Interviewer: This site on the exosome protein from an unclassified Methanosphaera is largely polar and acidic, with a few aromatic rings among its loops, strands and helices. A binder has to compete with water for those polar groups while finding some carbon surface to cover.

The target sequence is: MIHNISYRTFVYSTEEEENVVKSLNYIFSEPSPVKTITEDHFGNKIFILSEKISKKRFTKDIVKFLNDNLSTEDKKIISDELSRRMDDKGNLFLRFDKQEAYDENLKLTYDGDAIHMRIKIASYPVSKKNATIVAKKIFNFLE

The starting minibinder, 63 residues long, is: MFTKEDFEKWRPRIKEEKFKKLEELEEKLGSDTFWELVNEIAKLTKNGSLQYSLDILIKILKV

A model of the two together, with the target as the first chain:
């Protein structure tokens, strides 16, 4: 019911990469990010850690983790905002607070200092409507 | 809004060389001015990251 899950997060120059990887290890069971480099408008170097996870074992683990660890408040937020978070290709977008993940807290955020997650929902035919129906079967907090 | 309490919470996660620069800046500017600048940067970037805002502050003030 899920094709893949991808994530992206930044490592700012004030941060040790290993601390950001700790945040990824909390959410993803065996993260193996690709590291790329970019530069902001101020000339600061920023590393991007990203991965596309397609193995069913890992995507199932991530789904279970989200179902088990999201707070009641955050579950309600995702449910209420499901239409805005789902695109026409069946991608569900979530952002989790990177610093809270370091402390082993799963917290939804609207901020840019986040672990950006994209969940590609498998639906037939591919559409936002069909992906939304499938997402409600996958995630125990969607209705 | 970030405060000195937030800074102390995140201090172990800030690289030592960057932290020394930030302590020097806070001393020179005064704590109130320092935190006003950090929070203004956070608003302008729309990022909400203390880490990023501190990194920008160091760069802008050329420390």
């Amino acid at each position: 019911m899920i094709h893949n899950i991808s994530y992206r997060t930044f490592v700012y120059s004030t941060e040790e990469e290993e601390n950001v990887v700790k945040s990824l290890n909390y959410i993803f069971s065996e993260p193996s990010p690709v590291k790329t480099i970019t530069e902001d408008h101020f000339g600061n170097k920023i590393f991007i850690l990203s991965e596309k996870i397609s193995k069913k074992r890992f995507t199932k683990d991530i789904v279970k983790f989200l179902n088990d660890n999201l707070s009641t408040e955050d579950k309600k937020i995702i449910s209420d905002e499901l239409s805005r978070r789902m695109d026409d290709k069946g991608n569900l977008f979530l952002r989790f607070d990177k610093q809270e993940a370091y402390d082993e807290n799963l917290k939804l955020t609207y901020d840019g200092d986040a672990i950006h997650m994209r969940i590609k929902i498998a639906s037939y035919p591919v559409s936002k409507k069909n992906a939304t129906i499938v997402a409600k079967k996958i995630f125990n907090f969607l209705e | 809004m970030f405060t000195k309490e937030d800074f102390e919470k995140w201090r172990p996660r800030i690289k030592e060389e960057k932290f020394k620069k930030l302590e020097e800046l806070e001393e020179k500017l005064g704590s109130d001015t320092f935190w006003e600048l950090v929070n203004e940067i956070a608003k302008l970037t729309k990022n909400g990251s203390l880490q990023y805002s501190l990194d920008i502050l160091i760069k802008i003030l050329k420390v």

How do they meet?

Designer: The structures and outcomes here all come from computation, not from experiment. The binder's fourth helix lies against target Tyr12, Ser13, Thr14, Asp40, Phe42 and Asn44. Its first helix reaches target Gln99, Tyr102 and Asp103, and its loops pair with target backbone. Each candidate alters the parent sequence, meaning the best binder so far.

Interviewer: Is K18I/Y52L/K59V likely to make the binder stickier toward the target?

Designer: No, likely far less sticky. In the parent sequence, Lys18 rests on target Ser13 and Thr14, Tyr52 hydrogen-bonds to target Asp40, and Lys59 lies along target Phe42, Gly43 and Asn44. All become nonpolar, and no reliable complex emerges to show which loss matters.

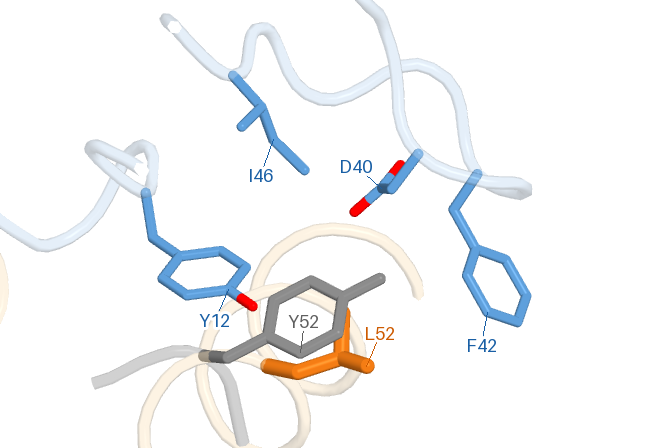
Y52L beside target Tyr12, Asp40 and Phe42, with the old side chain gray, the new one orange and target residues blue. These views use one predicted model apiece and draw its polar contacts as dashes; a bond that most other predictions lack is treated as absent in the text.

Interviewer: Does K9Q/K15Y help or hurt?

Designer: It is predicted to hurt badly, leaving the binder's placement uncertain. Binder Lys9 only grazes the target, while binder Lys15 pairs backbones with target Thr14 and lies against Glu15 and Glu16. Removing positive charge near these acids may be costly.

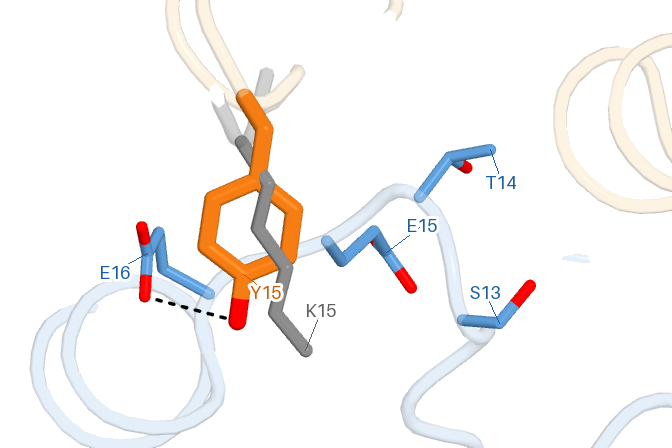
K15Y beside target Thr14, Glu15 and Glu16.

Interviewer: After K9R, how well does this binder bind?

Designer: Probably about as well as before. Arginine forms salt bridges with target Glu100 and Asp103, which lysine hardly reaches. Exposed ion pairs may repay little more than the cost of displacing water, and the parent sequence stays.

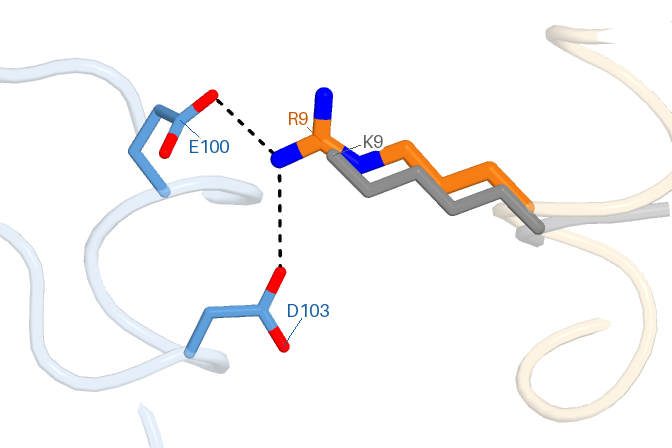
K9R beside target Glu100 and Asp103.

Interviewer: Is L54V/D55E likely to make it stickier?

Designer: No, likely less sticky. Binder Leu54 skims target Thr14, and binder Asp55 sits against target Ser13, Thr14 and Asn44. Valine suits helices less well and glutamate extends the charge outward, but without a dependable structure either explanation is tentative.

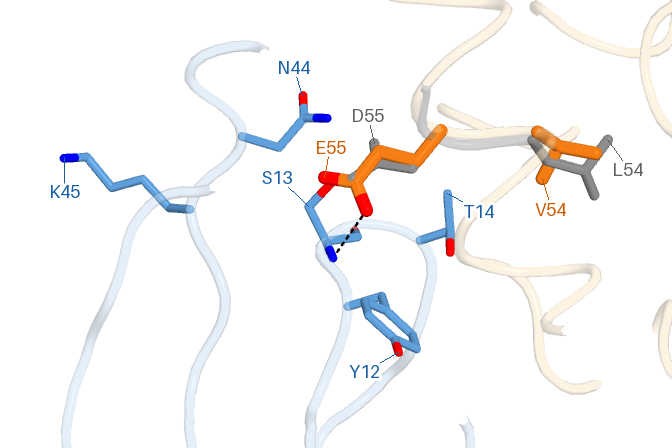
L54V/D55E beside target Ser13, Thr14 and Asn44.

Interviewer: Does D55K help or hurt?

Designer: It hurts greatly in the prediction. A long, positive side chain replaces the short acid beside target Ser13, Thr14 and Asn44. It may fit poorly there, though its contacts cannot be assigned.

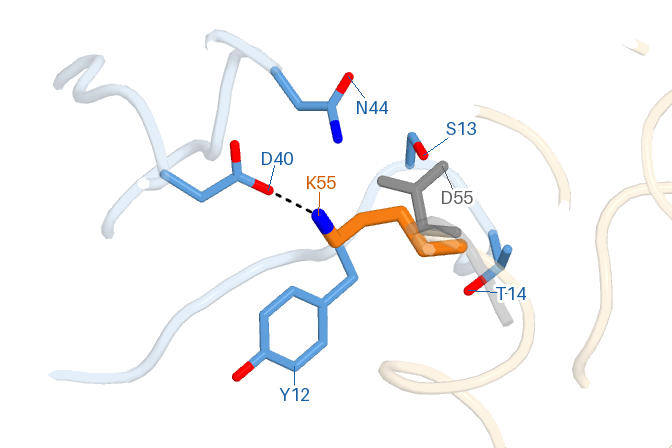
D55K beside target Ser13, Asp40 and Asn44.

Interviewer: How well does it bind after K18N/K59F?

Designer: Probably far less well, with no clear bound arrangement. The binder gives up lysines that lean on target Ser13 and Thr14 and on the stretch from Phe42 to Asn44. Offering target Phe42 an aromatic neighbour does not rescue this combination.

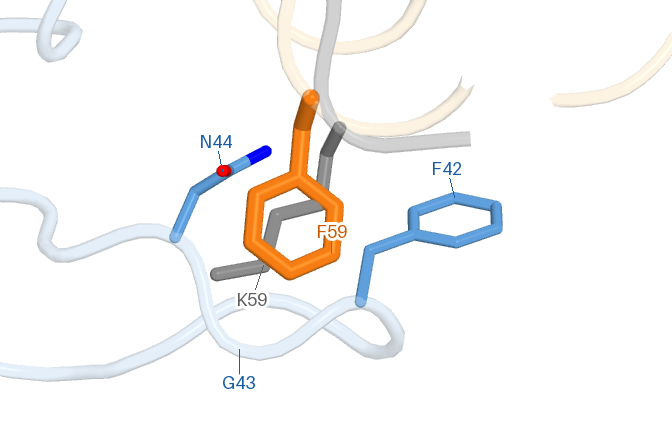
K59F beside target Phe42, Gly43 and Asn44.

Interviewer: Is D55Q likely to add stickiness?

Designer: No, that is likely unchanged. Binder Gln55 hydrogen-bonds to target Ser13 and Asp40, but binder Tyr52 loses its own bond to that aspartate, and binder Lys18 leaves the serine. It looks like an even trade, and it is not kept.

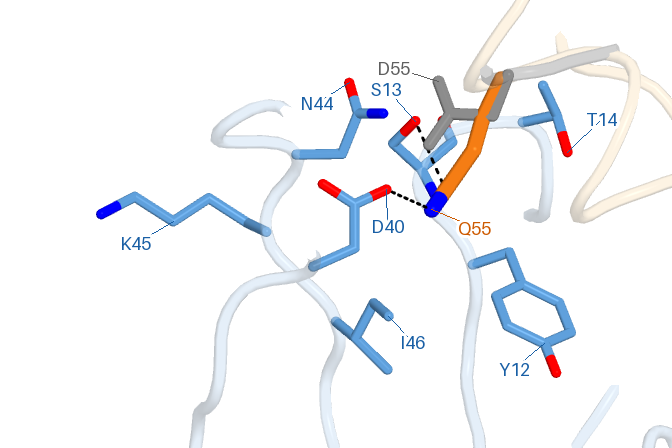
D55Q beside target Tyr12, Ser13, Asp40 and Asn44.

Interviewer: Does I56V help or hurt?

Designer: Neither, by the prediction. The smaller valine still covers target Phe42, so isoleucine's extra carbon seems dispensable. Binder Lys9 also gains a salt bridge to target Glu100, without evident benefit.

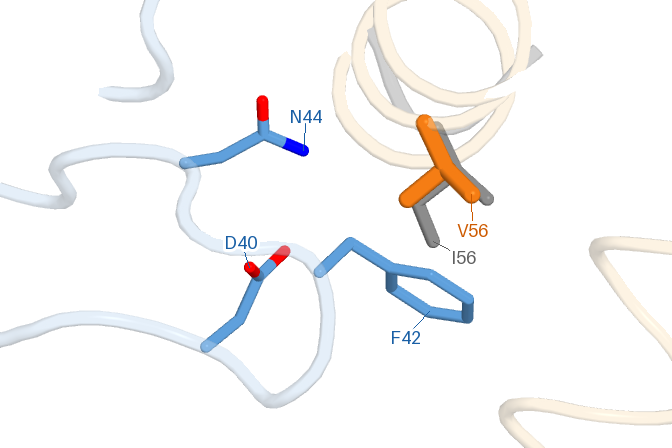
I56V beside target Phe42.

Interviewer: After G48K/D55N/I56F, how well does it bind?

Designer: Probably much less well. The candidate replaces a loop glycine near target Asp111, neutralizes the acid beside target Ser13, and enlarges the side chain on target Phe42. Loop strain or crowding is plausible, but the complex is too uncertain to tell.

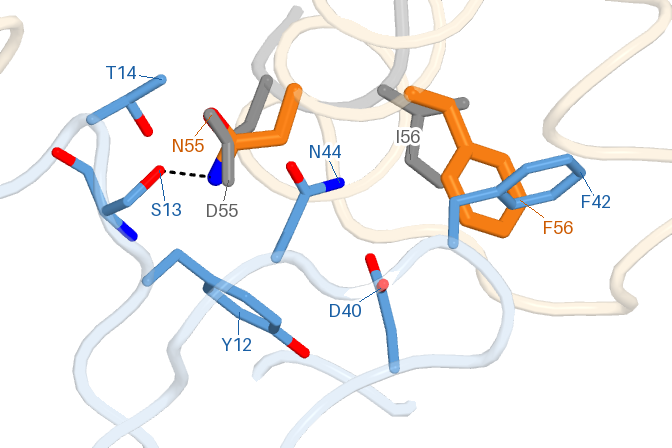
D55N/I56F beside target Ser13, Phe42 and Asn44.

Interviewer: Is K18E/Q51K likely to make it stickier?

Designer: No, likely far less sticky, and it has no settled placement. Binder Gln51 hydrogen-bonds to target Thr14 through both backbone and side chain, and binder Lys18 touches the same threonine. Changing the charge at both positions may disturb the fit around that loop.

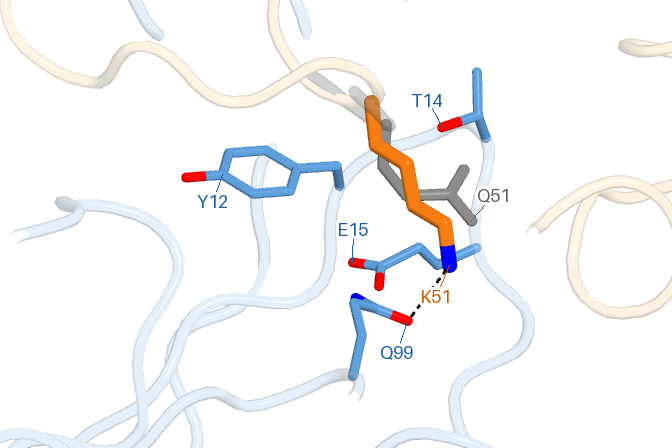
Q51K beside target Tyr12, Thr14 and Glu15.

Interviewer: Does I14N/Q51N/I56Y help or hurt?

Designer: It is expected to hurt severely. Near target Thr14, binder Ile14 turns polar and binder Gln51 shortens, while a bulky ring replaces the isoleucine on target Phe42. The new contacts are unresolved, so no single substitution takes the blame.

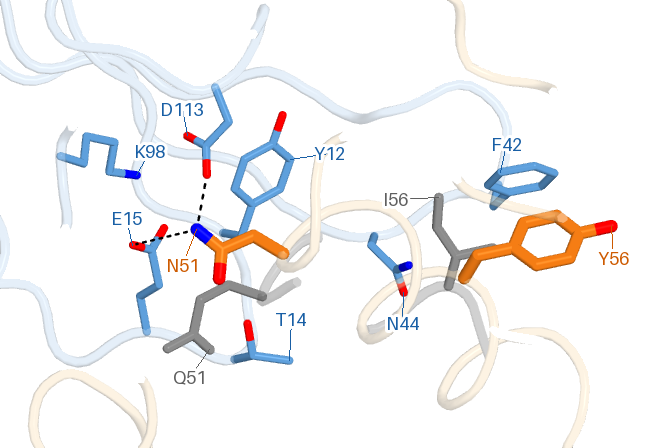
Q51N/I56Y beside target Thr14, Glu15 and Phe42.

Interviewer: How well does it bind after K9R/W10A/K62G?

Designer: Probably far better, and this becomes the parent sequence. Binder Arg9 forms salt bridges with target Glu100 and Asp103. It also rests on target Gln99, formerly the partner of binder Trp10, and bonds to it through the backbone. Binder Ala10 scarcely reaches that glutamine, and position 62 makes no lasting contact before or after.

Nearby, binder Pro12 gains a backbone hydrogen bond to target Asn19 and contact with Tyr102. Binder Arg13 trades its bonds to target Gln99 and Asp103 for a salt bridge to Glu15. Since K9R alone changes little, removing tryptophan may let the helix settle differently, though K62G could contribute.

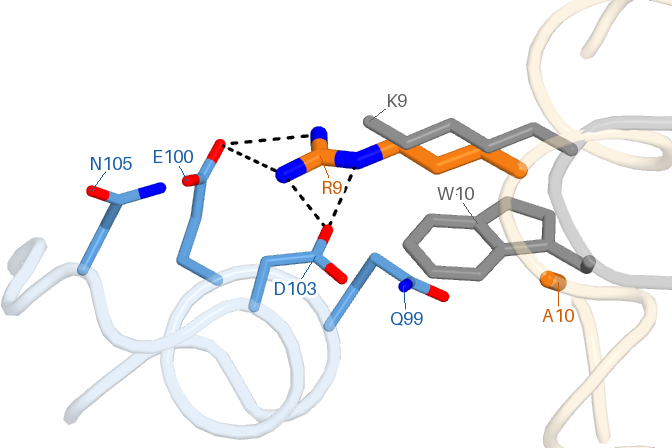
K9R/W10A beside target Gln99, Glu100 and Asp103.

Interviewer: Is R9K/A10H/N47H likely to make it stickier?

Designer: No, likely much less sticky. The binder loses its bridging arginine, regains bulk near target Gln99, and replaces Asn47, which in the starting design bonds to target Tyr12 and Gly112. Any of these could matter, and no trustworthy structure separates them.

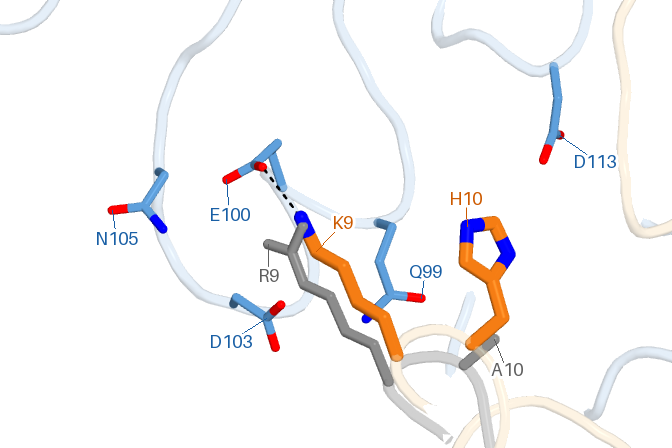
R9K/A10H beside target Gln99, Glu100 and Asp103.

Interviewer: Does Q51P help or hurt?

Designer: It is predicted to help, and it is carried forward. Proline gives up glutamine's side-chain bond to target Thr14 but keeps the backbone bond and the contact with Glu15. Binder Arg13 gains backbone pairing with target Glu16. Proline is often tolerated near the start of a helix, and a compact residue may fit better here.

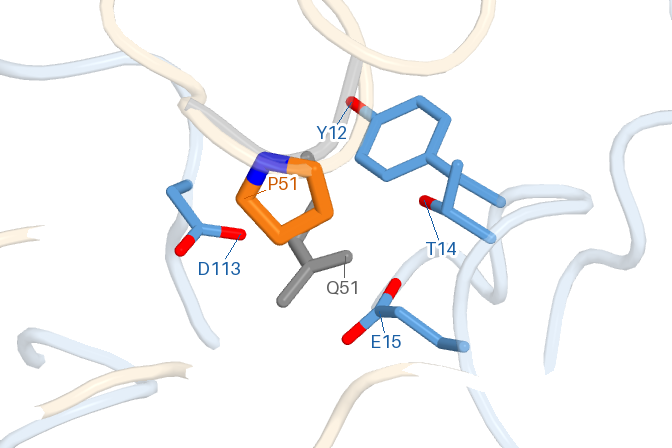
Q51P beside target Tyr12, Thr14 and Glu15.

Interviewer: After I14L, how well does it bind?

Designer: Probably better, so Leu14 joins the parent sequence. Leucine settles against target Thr14, which isoleucine only brushes, perhaps because it branches farther from the backbone. Binder Pro51 also reaches target Asp113, although binder Asp55 loses a bond to the backbone of target Ser13.

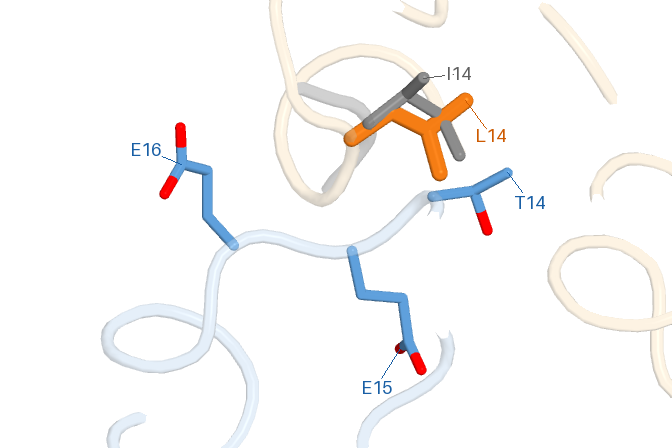
I14L beside target Thr14, Glu15 and Glu16.

Interviewer: Is P51A likely to increase stickiness?

Designer: No, it is likely unchanged, and proline stays. Alanine loses touch with target Asp113 but retains Tyr12, Glu15 and the backbone bond to Thr14. This suggests that small size matters more than proline's ring.

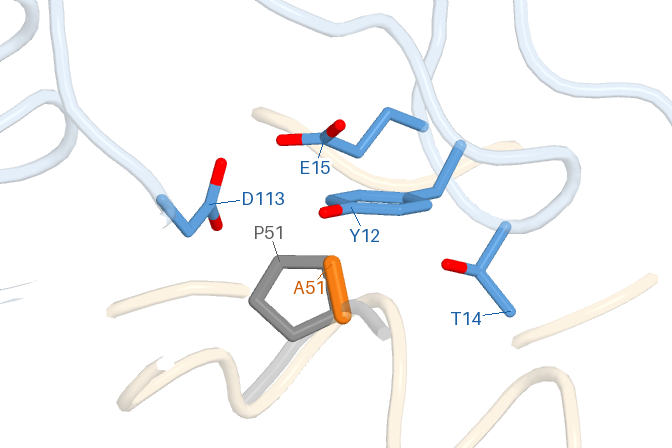
P51A beside target Tyr12, Thr14, Glu15 and Asp113.

Interviewer: Does L14F/Y52L help or hurt?

Designer: It hurts the modelled binding. Binder Phe14 adds contact with target Glu15, while binder Lys15 stops resting on target Thr14. Binder Leu52 still touches target Tyr12 and Asp40 but has no hydroxyl to bond to the acid. That loss is a plausible cause, though it is not isolated.

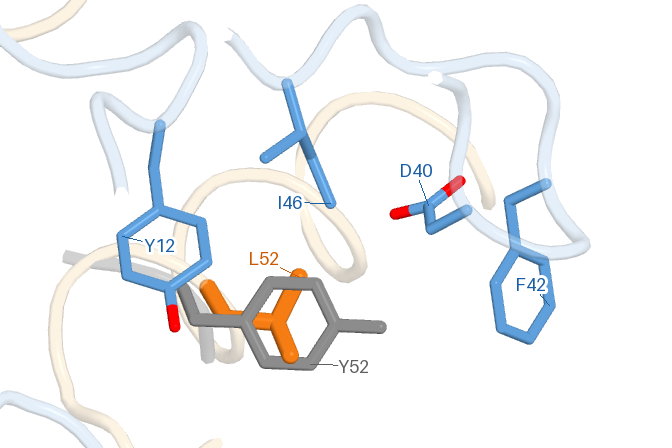
Y52L beside target Tyr12, Asp40 and Ile46.

Interviewer: How well does it bind after D55Q/I58L?

Designer: Probably better, and both substitutions are kept. Binder Gln55 leaves target Thr14, reaches Tyr12, and hydrogen-bonds to the backbone and side chain of Ser13. Binder Leu58, like isoleucine, only skirts target Thr14. Unlike in the earlier D55Q candidate, binder Tyr52 keeps its bond to target Asp40 and gains contact with Ile46. The difference could come from I58L or from the changed parent sequence.

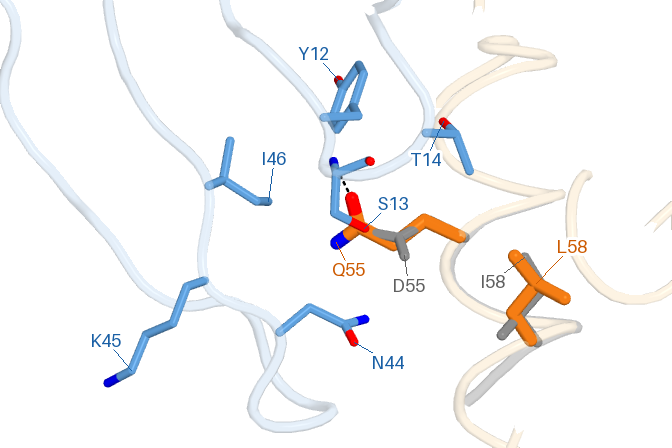
D55Q/I58L beside target Tyr12, Ser13, Thr14 and Asn44.

Interviewer: Is L37K/I56V likely to make it stickier?

Designer: No, likely unchanged, so neither is adopted. Binder position 37, on the third helix, has no persistent target contact with either residue, and valine again preserves the contact with target Phe42.

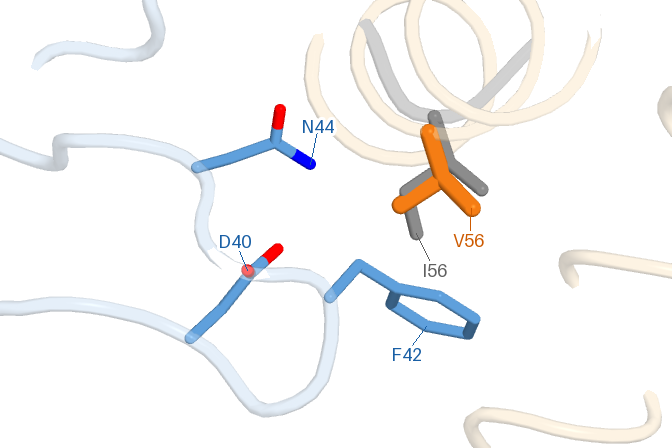
I56V beside target Asp40, Phe42 and Asn44.

Interviewer: Which design comes out best?

Designer: The one carrying K9R/W10A/I14L/Q51P/D55Q/I58L/K62G. It is predicted to bind far better than the start, with a confidently modelled interface.

Its sequence is: MFTKEDFERARPRLKEEKFKKLEELEEKLGSDTFWELVNEIAKLTKNGSLPYSLQILLKILGV

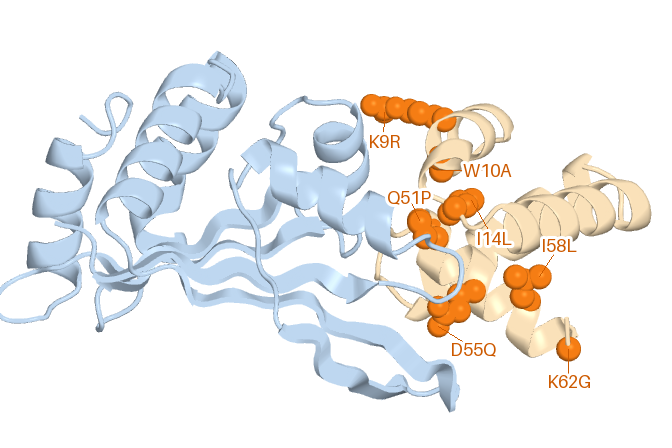
The final complex, with the target pale blue, the binder pale orange and side chains that differ from the start as orange spheres.

Interviewer: What does this target want from a binder?

Designer: On the binder's first helix, the predictions favor Arg9 facing target Glu100 and Asp103 alongside a small residue at position 10, a pairing seen only together with Gly62. Binder Arg13 supplies further positive charge to target Glu15 and Asp113.

Around the target loop from Tyr12 to Glu16, they favor backbone hydrogen bonds from binder positions 13, 15 and 51, leucine at 14, and compact proline or alanine at 51. On the fourth helix, they favor Gln55, in company with Leu58, bonding to target Ser13, Tyr52 bonding to target Asp40, and isoleucine or valine at 56 over target Phe42.

They disfavor lysine at binder position 55. Candidates that put an aromatic ring at 56, or replace binder Lys15, Lys18, Asn47, Tyr52 or Lys59, also fare poorly, but those substitutions occur only in combinations, so each individual warning is less certain.